The target was N-alpha-acetyltransferase 40.

Target sequence: MGRKSVKGKLKRAERQMEREIIAAAQKVVNAANEQEDPLAKLVAFKQYKKNDLAVTLECRRVEDLNDETRNWAFELLKRNMKDYYDTCSWGWNDRVKKEEMTDSRAWYLIARSSTGDPVAFSHFRFDIDFMVEVLYCYEIQLEPKVQRHGLGKLMMQVLELIAFSANMKKVVLTALKHNPEALAFFRALKYNIDETSPEGDFEEYPYEILSKPNKILLKNIST

Starting minibinder: PKEEILEFLRENYDDEEEVQEIYRVIESLLKNFSEEEQETIRMLDAFVLDGEDYVLFKLNGDFKYVTGDGVRDLSIHMFPRLPEETKEYVR

In silico complex, binder last:
Amino acid sequence: MGRKSVKGKLKRAERQMEREIIAAAQKVVNAANEQEDPLAKLVAFKQYKKNDLAVTLECRRVEDLNDETRNWAFELLKRNMKDYYDTCSWGWNDRVKKEEMTDSRAWYLIARSSTGDPVAFSHFRFDIDFMVEVLYCYEIQLEPKVQRHGLGKLMMQVLELIAFSANMKKVVLTALKHNPEALAFFRALKYNIDETSPEGDFEEYPYEILSKPNKILLKNIST
Amino acid sequence: PKEEILEFLRENYDDEEEVQEIYRVIESLLKNFSEEEQETIRMLDAFVLDGEDYVLFKLNGDFKYVTGDGVRDLSIHMFPRLPEETKEYVR
Repeated sequence: MGRKSVKGKLKRAERQMEREIIAAAQKVVNAANEQEDPLAKLVAFKQYKKNDLAVTLECRRVEDLNDETRNWAFELLKRNMKDYYDTCSWGWNDRVKKEEMTDSRAWYLIARSSTGDPVAFSHFRFDIDFMVEVLYCYEIQLEPKVQRHGLGKLMMQVLELIAFSANMKKVVLTALKHNPEALAFFRALKYNIDETSPEGDFEEYPYEILSKPNKILLKNIST
Repeated sequence: PKEEILEFLRENYDDEEEVQEIYRVIESLLKNFSEEEQETIRMLDAFVLDGEDYVLFKLNGDFKYVTGDGVRDLSIHMFPRLPEETKEYVR
């Protein structure tokens, strides 16, 4: 028995064509989530050395992280971002963030020092966003000691390669409008305002949606 | 709060089996809250997003939604995905 639209928000009959689009996107997303190791074909990117910084990259499902790494990722995120959340209408909530970070759909790209200690992470997902298959970058966070060494740029480039090799249409993220360092970082990496980003002032929408499209798929679509 | 929840669900769903499935998820969550906290529940909206059914509500100051057989807290990453009219319920 299918759900019927009420209150005029959605109509079942108008949704039939959208279901075919969503089904095709879901097939791509399912294939991406069935990967054993998204970094398997990116061997050259599993190590990063620059000046005094040497790290290795690993990619894991959230269920494969140990408790120490999960707790470290949350505490790093809280240290870096809590004040930004608390200075806009959204606010910070430990429980909400922990639930989000431990969602079964979560993947983690983790940079570790030569001693094995985690020093940076990204939480990302392969998902459908407005009927489009995307890699959604939920977080990218670095310890202060590894910032300004090009590691953040490398990690975003790795996410882009993961996304595009898995046939995602774009990489998408949410950036807070009052975090100018993050905005400058993504703009330098050629991220632009996504078509799904809402229009409004800071009080209404304290964030922007940024994205970077898969250029190869864009060329194929034009045929 | 049972009557209010069921009234809302029946306004949005014709299938009583689906109404009861969604209600049981909410009821299970409410058992973790005091009677005073349970009285704060406010049913806000029902919608479909990317082929999935959602029921948005507020409980004890937190925005939450039912999707599938579970409940999640509304996050900053989920908020942009809400329909524009649904966003009006969330400050």

All structures, and the effect of every sequence change, were computed rather than measured.

The first variant, with K31E and D73Y in the binder, was predicted to bind more strongly than the starting design and became the running best. Asp73, on strand 4, had formed a salt bridge with target Arg95 but lay near the like charge of Glu99. Tyrosine gave up the bridge while keeping the packing against target Arg95, Val96 and Glu99 and the backbone hydrogen bond to Glu99. Relief of repulsion may have helped, although K31E, on helix 2 and without lasting target contact, was not tested separately.

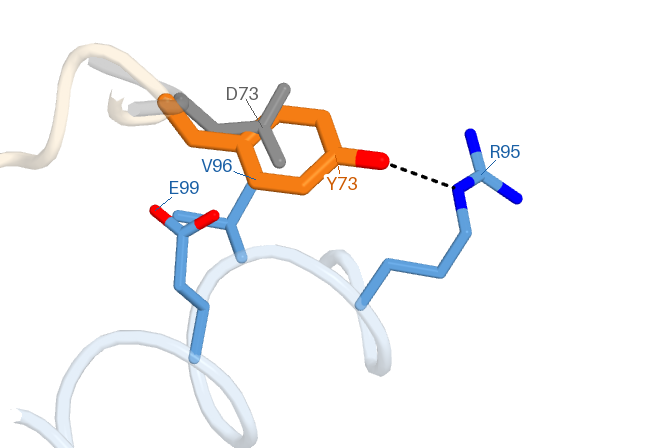
D73Y beside target Arg95, Val96 and Glu99, with the old side chain gray, the new one orange and target residues blue. The close-ups each come from a single predicted structure, whose polar contacts are dashed; a bond that most other predictions lack is treated as absent in the text.

Compared with the running best, the variant carrying F79L and R81K showed little change in predicted affinity and was set aside. Both helix 4 substitutions trimmed contacts. Leu79 still met target Trp90 and Tyr207 but not Tyr205, while Lys81 paired with target Asp129 but lost arginine's links to Asp127 and the Ile128 backbone. New packing by binder Leu74 and Lys87 may have compensated.

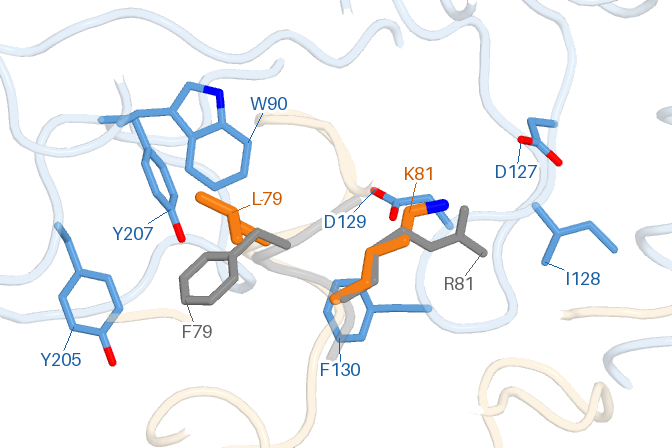
F79L and R81K with target Trp90, Asp127, Asp129, Tyr205 and Tyr207.

With R72A and I76M, binding was likely to be poorer, and neither was kept. Alanine removed the salt bridge from strand 4 to target Asp103. Met76, on helix 4, retained isoleucine's aromatic neighbors and also reached target Leu176, but the binder shifted, losing His77's packing against target Glu100 and Arg81's bridge to target Asp127. The lost charge pairs plausibly outweighed the added nonpolar contact.

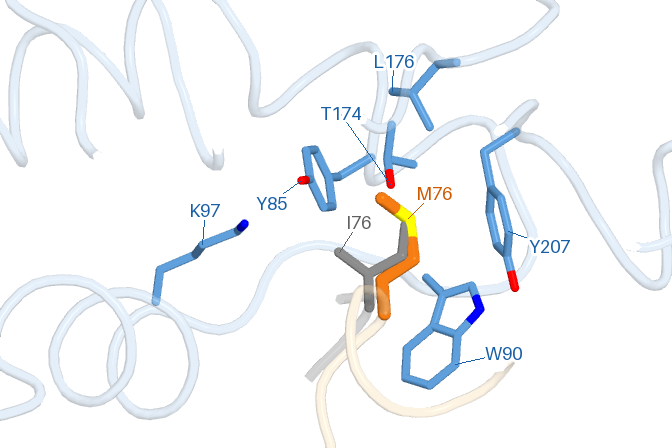
I76M among target Tyr85, Trp90, Leu176 and Tyr207.

D50M and V71Y were expected to weaken the complex greatly and were discarded. The binder's loop residue Asp50 had rested against target Ile128 and Phe130 and hydrogen-bonded to the backbone of Phe130 and Met131, a role for which methionine is poorly suited. Val71, on strand 4, had only grazed target Glu99. The variant could not be placed reliably, so the cause remained uncertain.

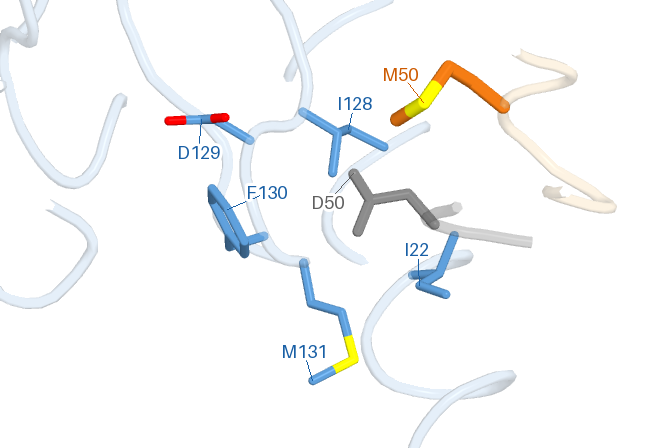
D50M, overlaid on the earlier pose, near target Ile128, Phe130 and Met131.

Y73W and K87F in the binder sharply weakened predicted binding and were dropped. No dependable arrangement of the complex emerged. The larger indole may have fitted badly where Tyr73 had lain along target Arg95, Val96 and Glu99, but replacing Lys87, which had brushed target Tyr205 from helix 5, could also have been responsible.

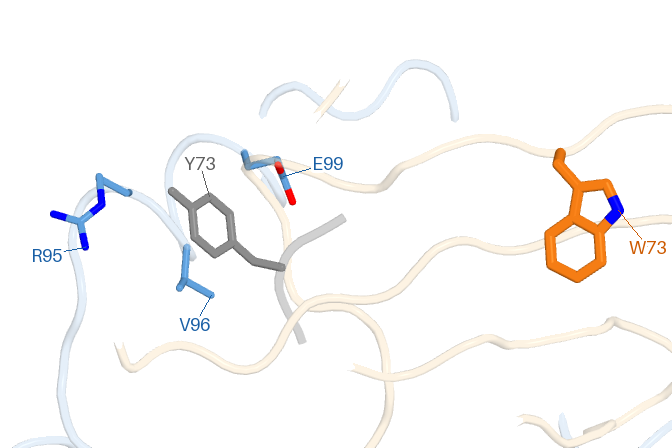
Y73W, overlaid on the earlier pose, beside target Arg95, Val96 and Glu99.

Against the running best, the binder carrying I76L and P80R showed a gain in predicted affinity, and both substitutions were carried forward. Pro80, in helix 4, had touched target Tyr207 and Ile209. Arginine kept those contacts and added a salt bridge to Asp129, packing against Phe130 and Tyr136, and hydrogen bonds to Tyr136 and Thr196. Its long stem and charged tip appeared well matched to this aromatic, acidic patch, although the two substitutions were not separated. Leu76 held target Trp90 and Tyr207 but released Tyr85, and binder Arg81 lost its bridge to target Asp127.

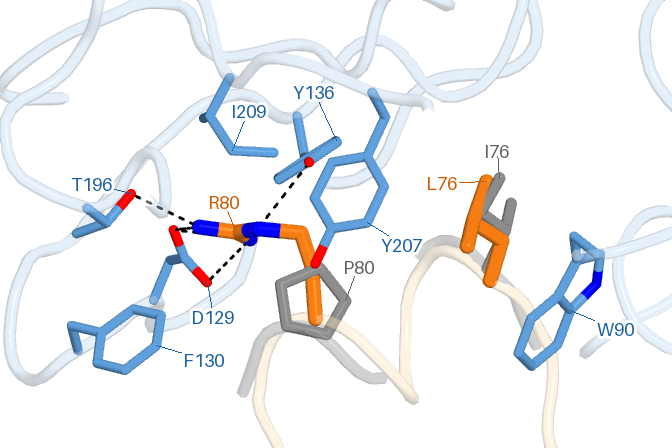
I76L and P80R with target Trp90, Asp129, Phe130, Tyr136, Thr196 and Tyr207.

Once D62S and L74W were made, binding was likely to be far poorer, so the running best stood. On strand 3, serine exchanged the salt bridge with target Arg95 for a hydrogen bond to Glu99. In the loop after strand 4, Leu74 had leaned on target Trp90, whereas tryptophan only skimmed Val96 and Glu100. Binder Tyr73 also lost most of its contacts, suggesting a local disruption that new contacts elsewhere could not offset.

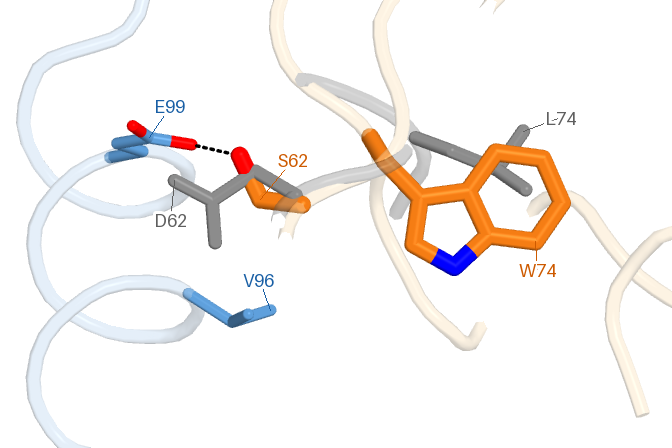
D62S and L74W near target Val96 and Glu99, with the old binder overlaid on the new pose.

G70K and L76F were expected to leave the complex about as stable and were not adopted. Loop position 70 made no lasting target contact with either side chain. Phe76 extended leucine's contacts to target Tyr85, Thr174, Leu176 and Pro206. The pocket evidently had room for a ring, but the extra packing brought no clear benefit.

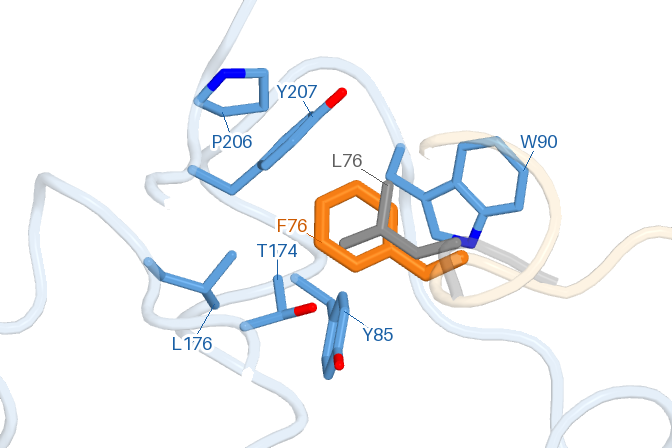
L76F among target Tyr85, Trp90, Thr174, Leu176, Pro206 and Tyr207.

L76N and F79K in the binder left predicted binding much as it was, and the running best remained. Asn76 touched only target Trp90, Lys79 abandoned phenylalanine's contacts with target Trp90 and Tyr207, and His77 parted from target Glu100. The binder shifted, bringing its Glu11, Tyr13 and Asp14 against the target's N-terminal segment. That may have compensated, but the contacts did not fully explain the tolerance.

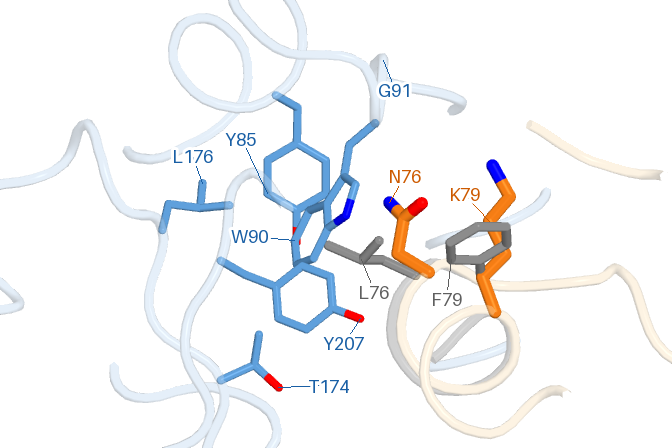
L76N and F79K near target Tyr85, Trp90 and Tyr207.

Relative to the running best, the variant with D15Y and H77M showed no clear change in computed affinity and was not retained. Loop position 15 stayed out of steady contact. His77, on helix 4, had hydrogen-bonded to target Glu100 and the Tyr138 backbone, whereas methionine simply lay against Tyr138 and Thr174. Those bonds may have barely repaid the cost of stripping water from the polar groups.

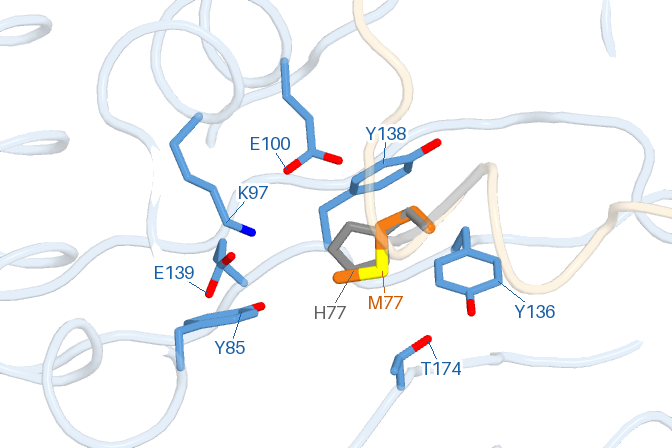
H77M with target Glu100, Tyr136, Tyr138 and Thr174.

With E18D and H77Y, binding was likely to be comparable, and the pair was passed over. Tyr77 kept the packing against target Tyr136 and Tyr138 without histidine's hydrogen bonds, again suggesting that packing sufficed here. Asp18, on helix 2, just reached target Arg15. The binder moved, gaining contacts near the target's N-terminus while its Arg80 lost the hydrogen bond to target Tyr136.

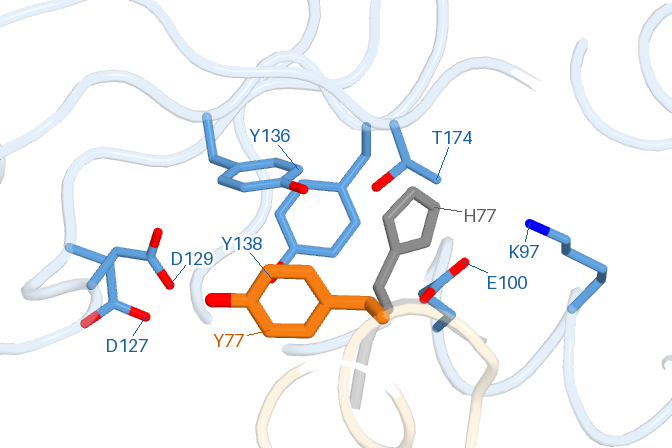
H77Y with target Glu100, Tyr136 and Tyr138.

Y73F and R91L were expected to leave the strength of the complex essentially unchanged and were not taken up. Phe73 reproduced tyrosine's contacts, implying that the hydroxyl mattered little. The binder's C-terminal Arg91 had formed a salt bridge with target Glu204 and hydrogen bonds to its backbone and to Tyr205. Leucine kept only packing against Glu204.

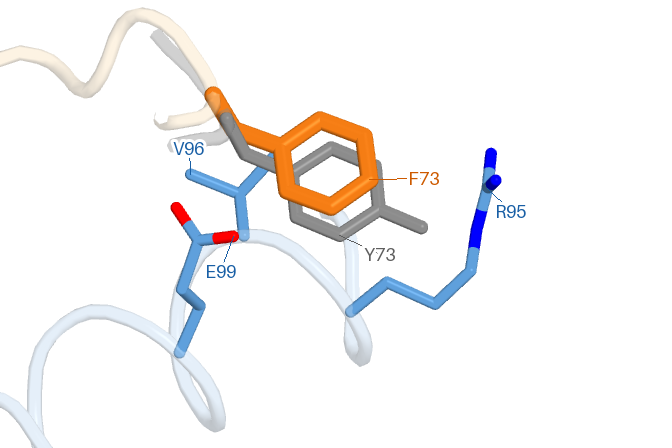
Y73F beside target Arg95, Val96 and Glu99.

N12D and R80V in the binder greatly weakened modelled binding and were rejected. Asn12, on helix 1, had made no persistent target contact, so suspicion fell on position 80, where a short, uncharged valine could supply neither arginine's salt bridge to target Asp129 nor its hydrogen bonds. This remained an inference, since the variant had no trustworthy placement.

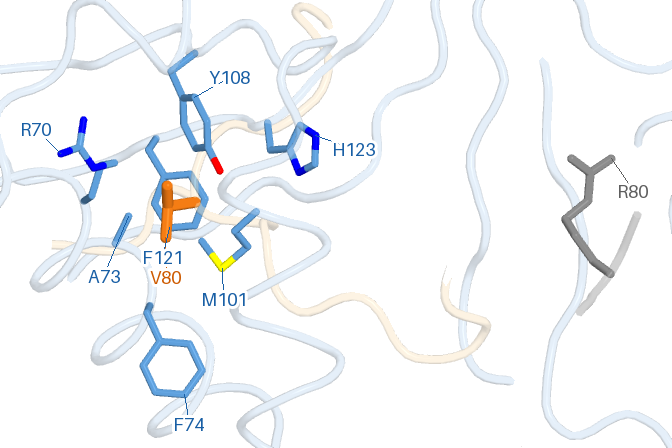
R80V, overlaid on the earlier pose, with target Arg70, Phe74, Met101, Tyr108 and Phe121.

Beside the running best, the binder carrying N12E and R91P showed similar predicted affinity and did not replace it. Glu12 made only glancing contact with the target's basic N-terminal segment. Pro91 lost all of arginine's contacts with target Glu204 and Tyr205, supporting the view that this terminal charge pair contributed little.

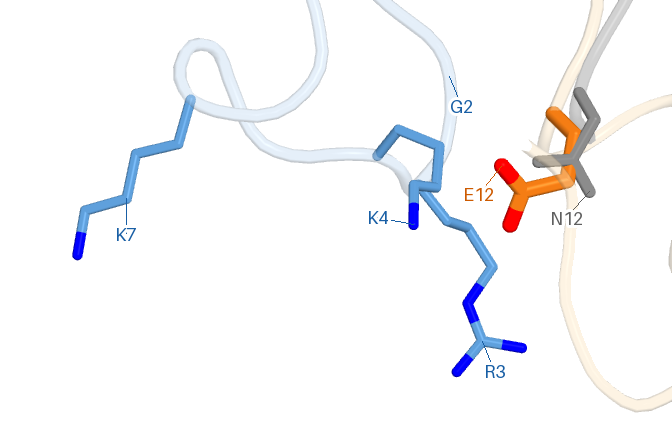
N12E near target Gly2, Arg3, Lys4 and Lys7.

When Y13L and D14E were made in a binder loop, binding was likely to be about the same, and neither was kept. Leu13 brushed target Ser5, where tyrosine had had no steady partner, and Glu14 lost aspartate's salt bridge to target Arg3. A pairing so near the end of a chain may have been too mobile to matter.

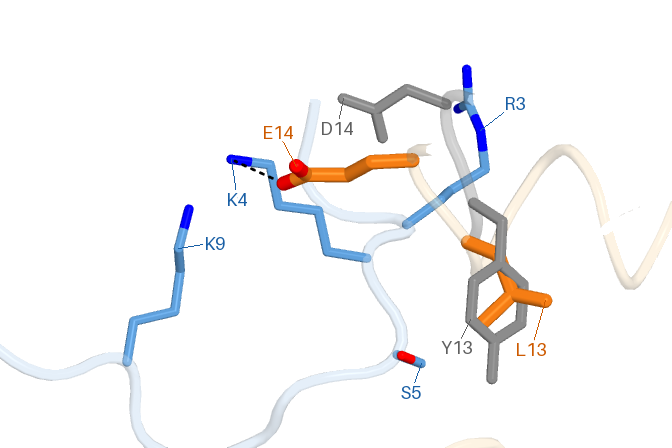
Y13L and D14E near target Arg3, Lys4, Ser5 and Lys9.

The best design overall carried K31E, D73Y, I76L and P80R. Its interface was modelled with confidence, and it was predicted to bind far better than the starting design.

Final sequence: PKEEILEFLRENYDDEEEVQEIYRVIESLLENFSEEEQETIRMLDAFVLDGEDYVLFKLNGDFKYVTGDGVRYLSLHMFRRLPEETKEYVR

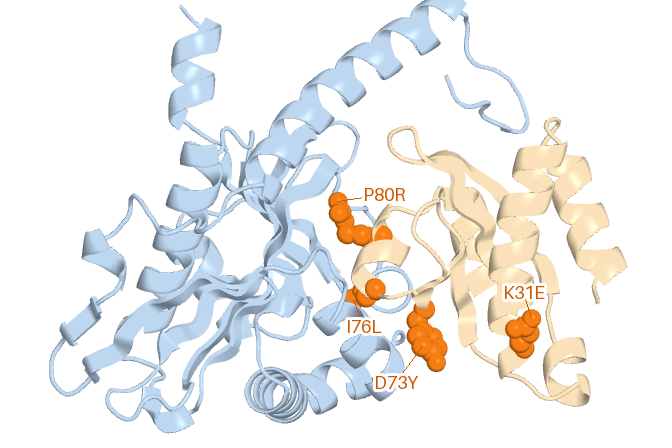
The final complex, with the target pale blue, the binder pale orange and side chains that differ from the start as orange spheres.

The predictions favored a binder anchored through strand 4 and helix 4. At binder position 80 they favored arginine, reaching target Asp129 and its aromatic neighbors, and at 73 an uncharged ring, tyrosine or phenylalanine, along target Arg95, Val96 and Glu99. Binder Asp50 against the target backbone, Asp62 and Arg72 opposite complementary charges, and Leu74 on target Trp90 all seemed worth preserving, although each was changed only alongside another residue.

Binder positions 76, 77 and 79 met aromatic surfaces but accepted varied side chains, position 81 accepted lysine, and the salt bridges from 14 and 91 appeared dispensable. With the same caution about paired substitutions, the predictions argued against valine at 80, tryptophan at 73 or 74, tyrosine at 71, phenylalanine at 87, and removing the charges at 50, 62 or 72.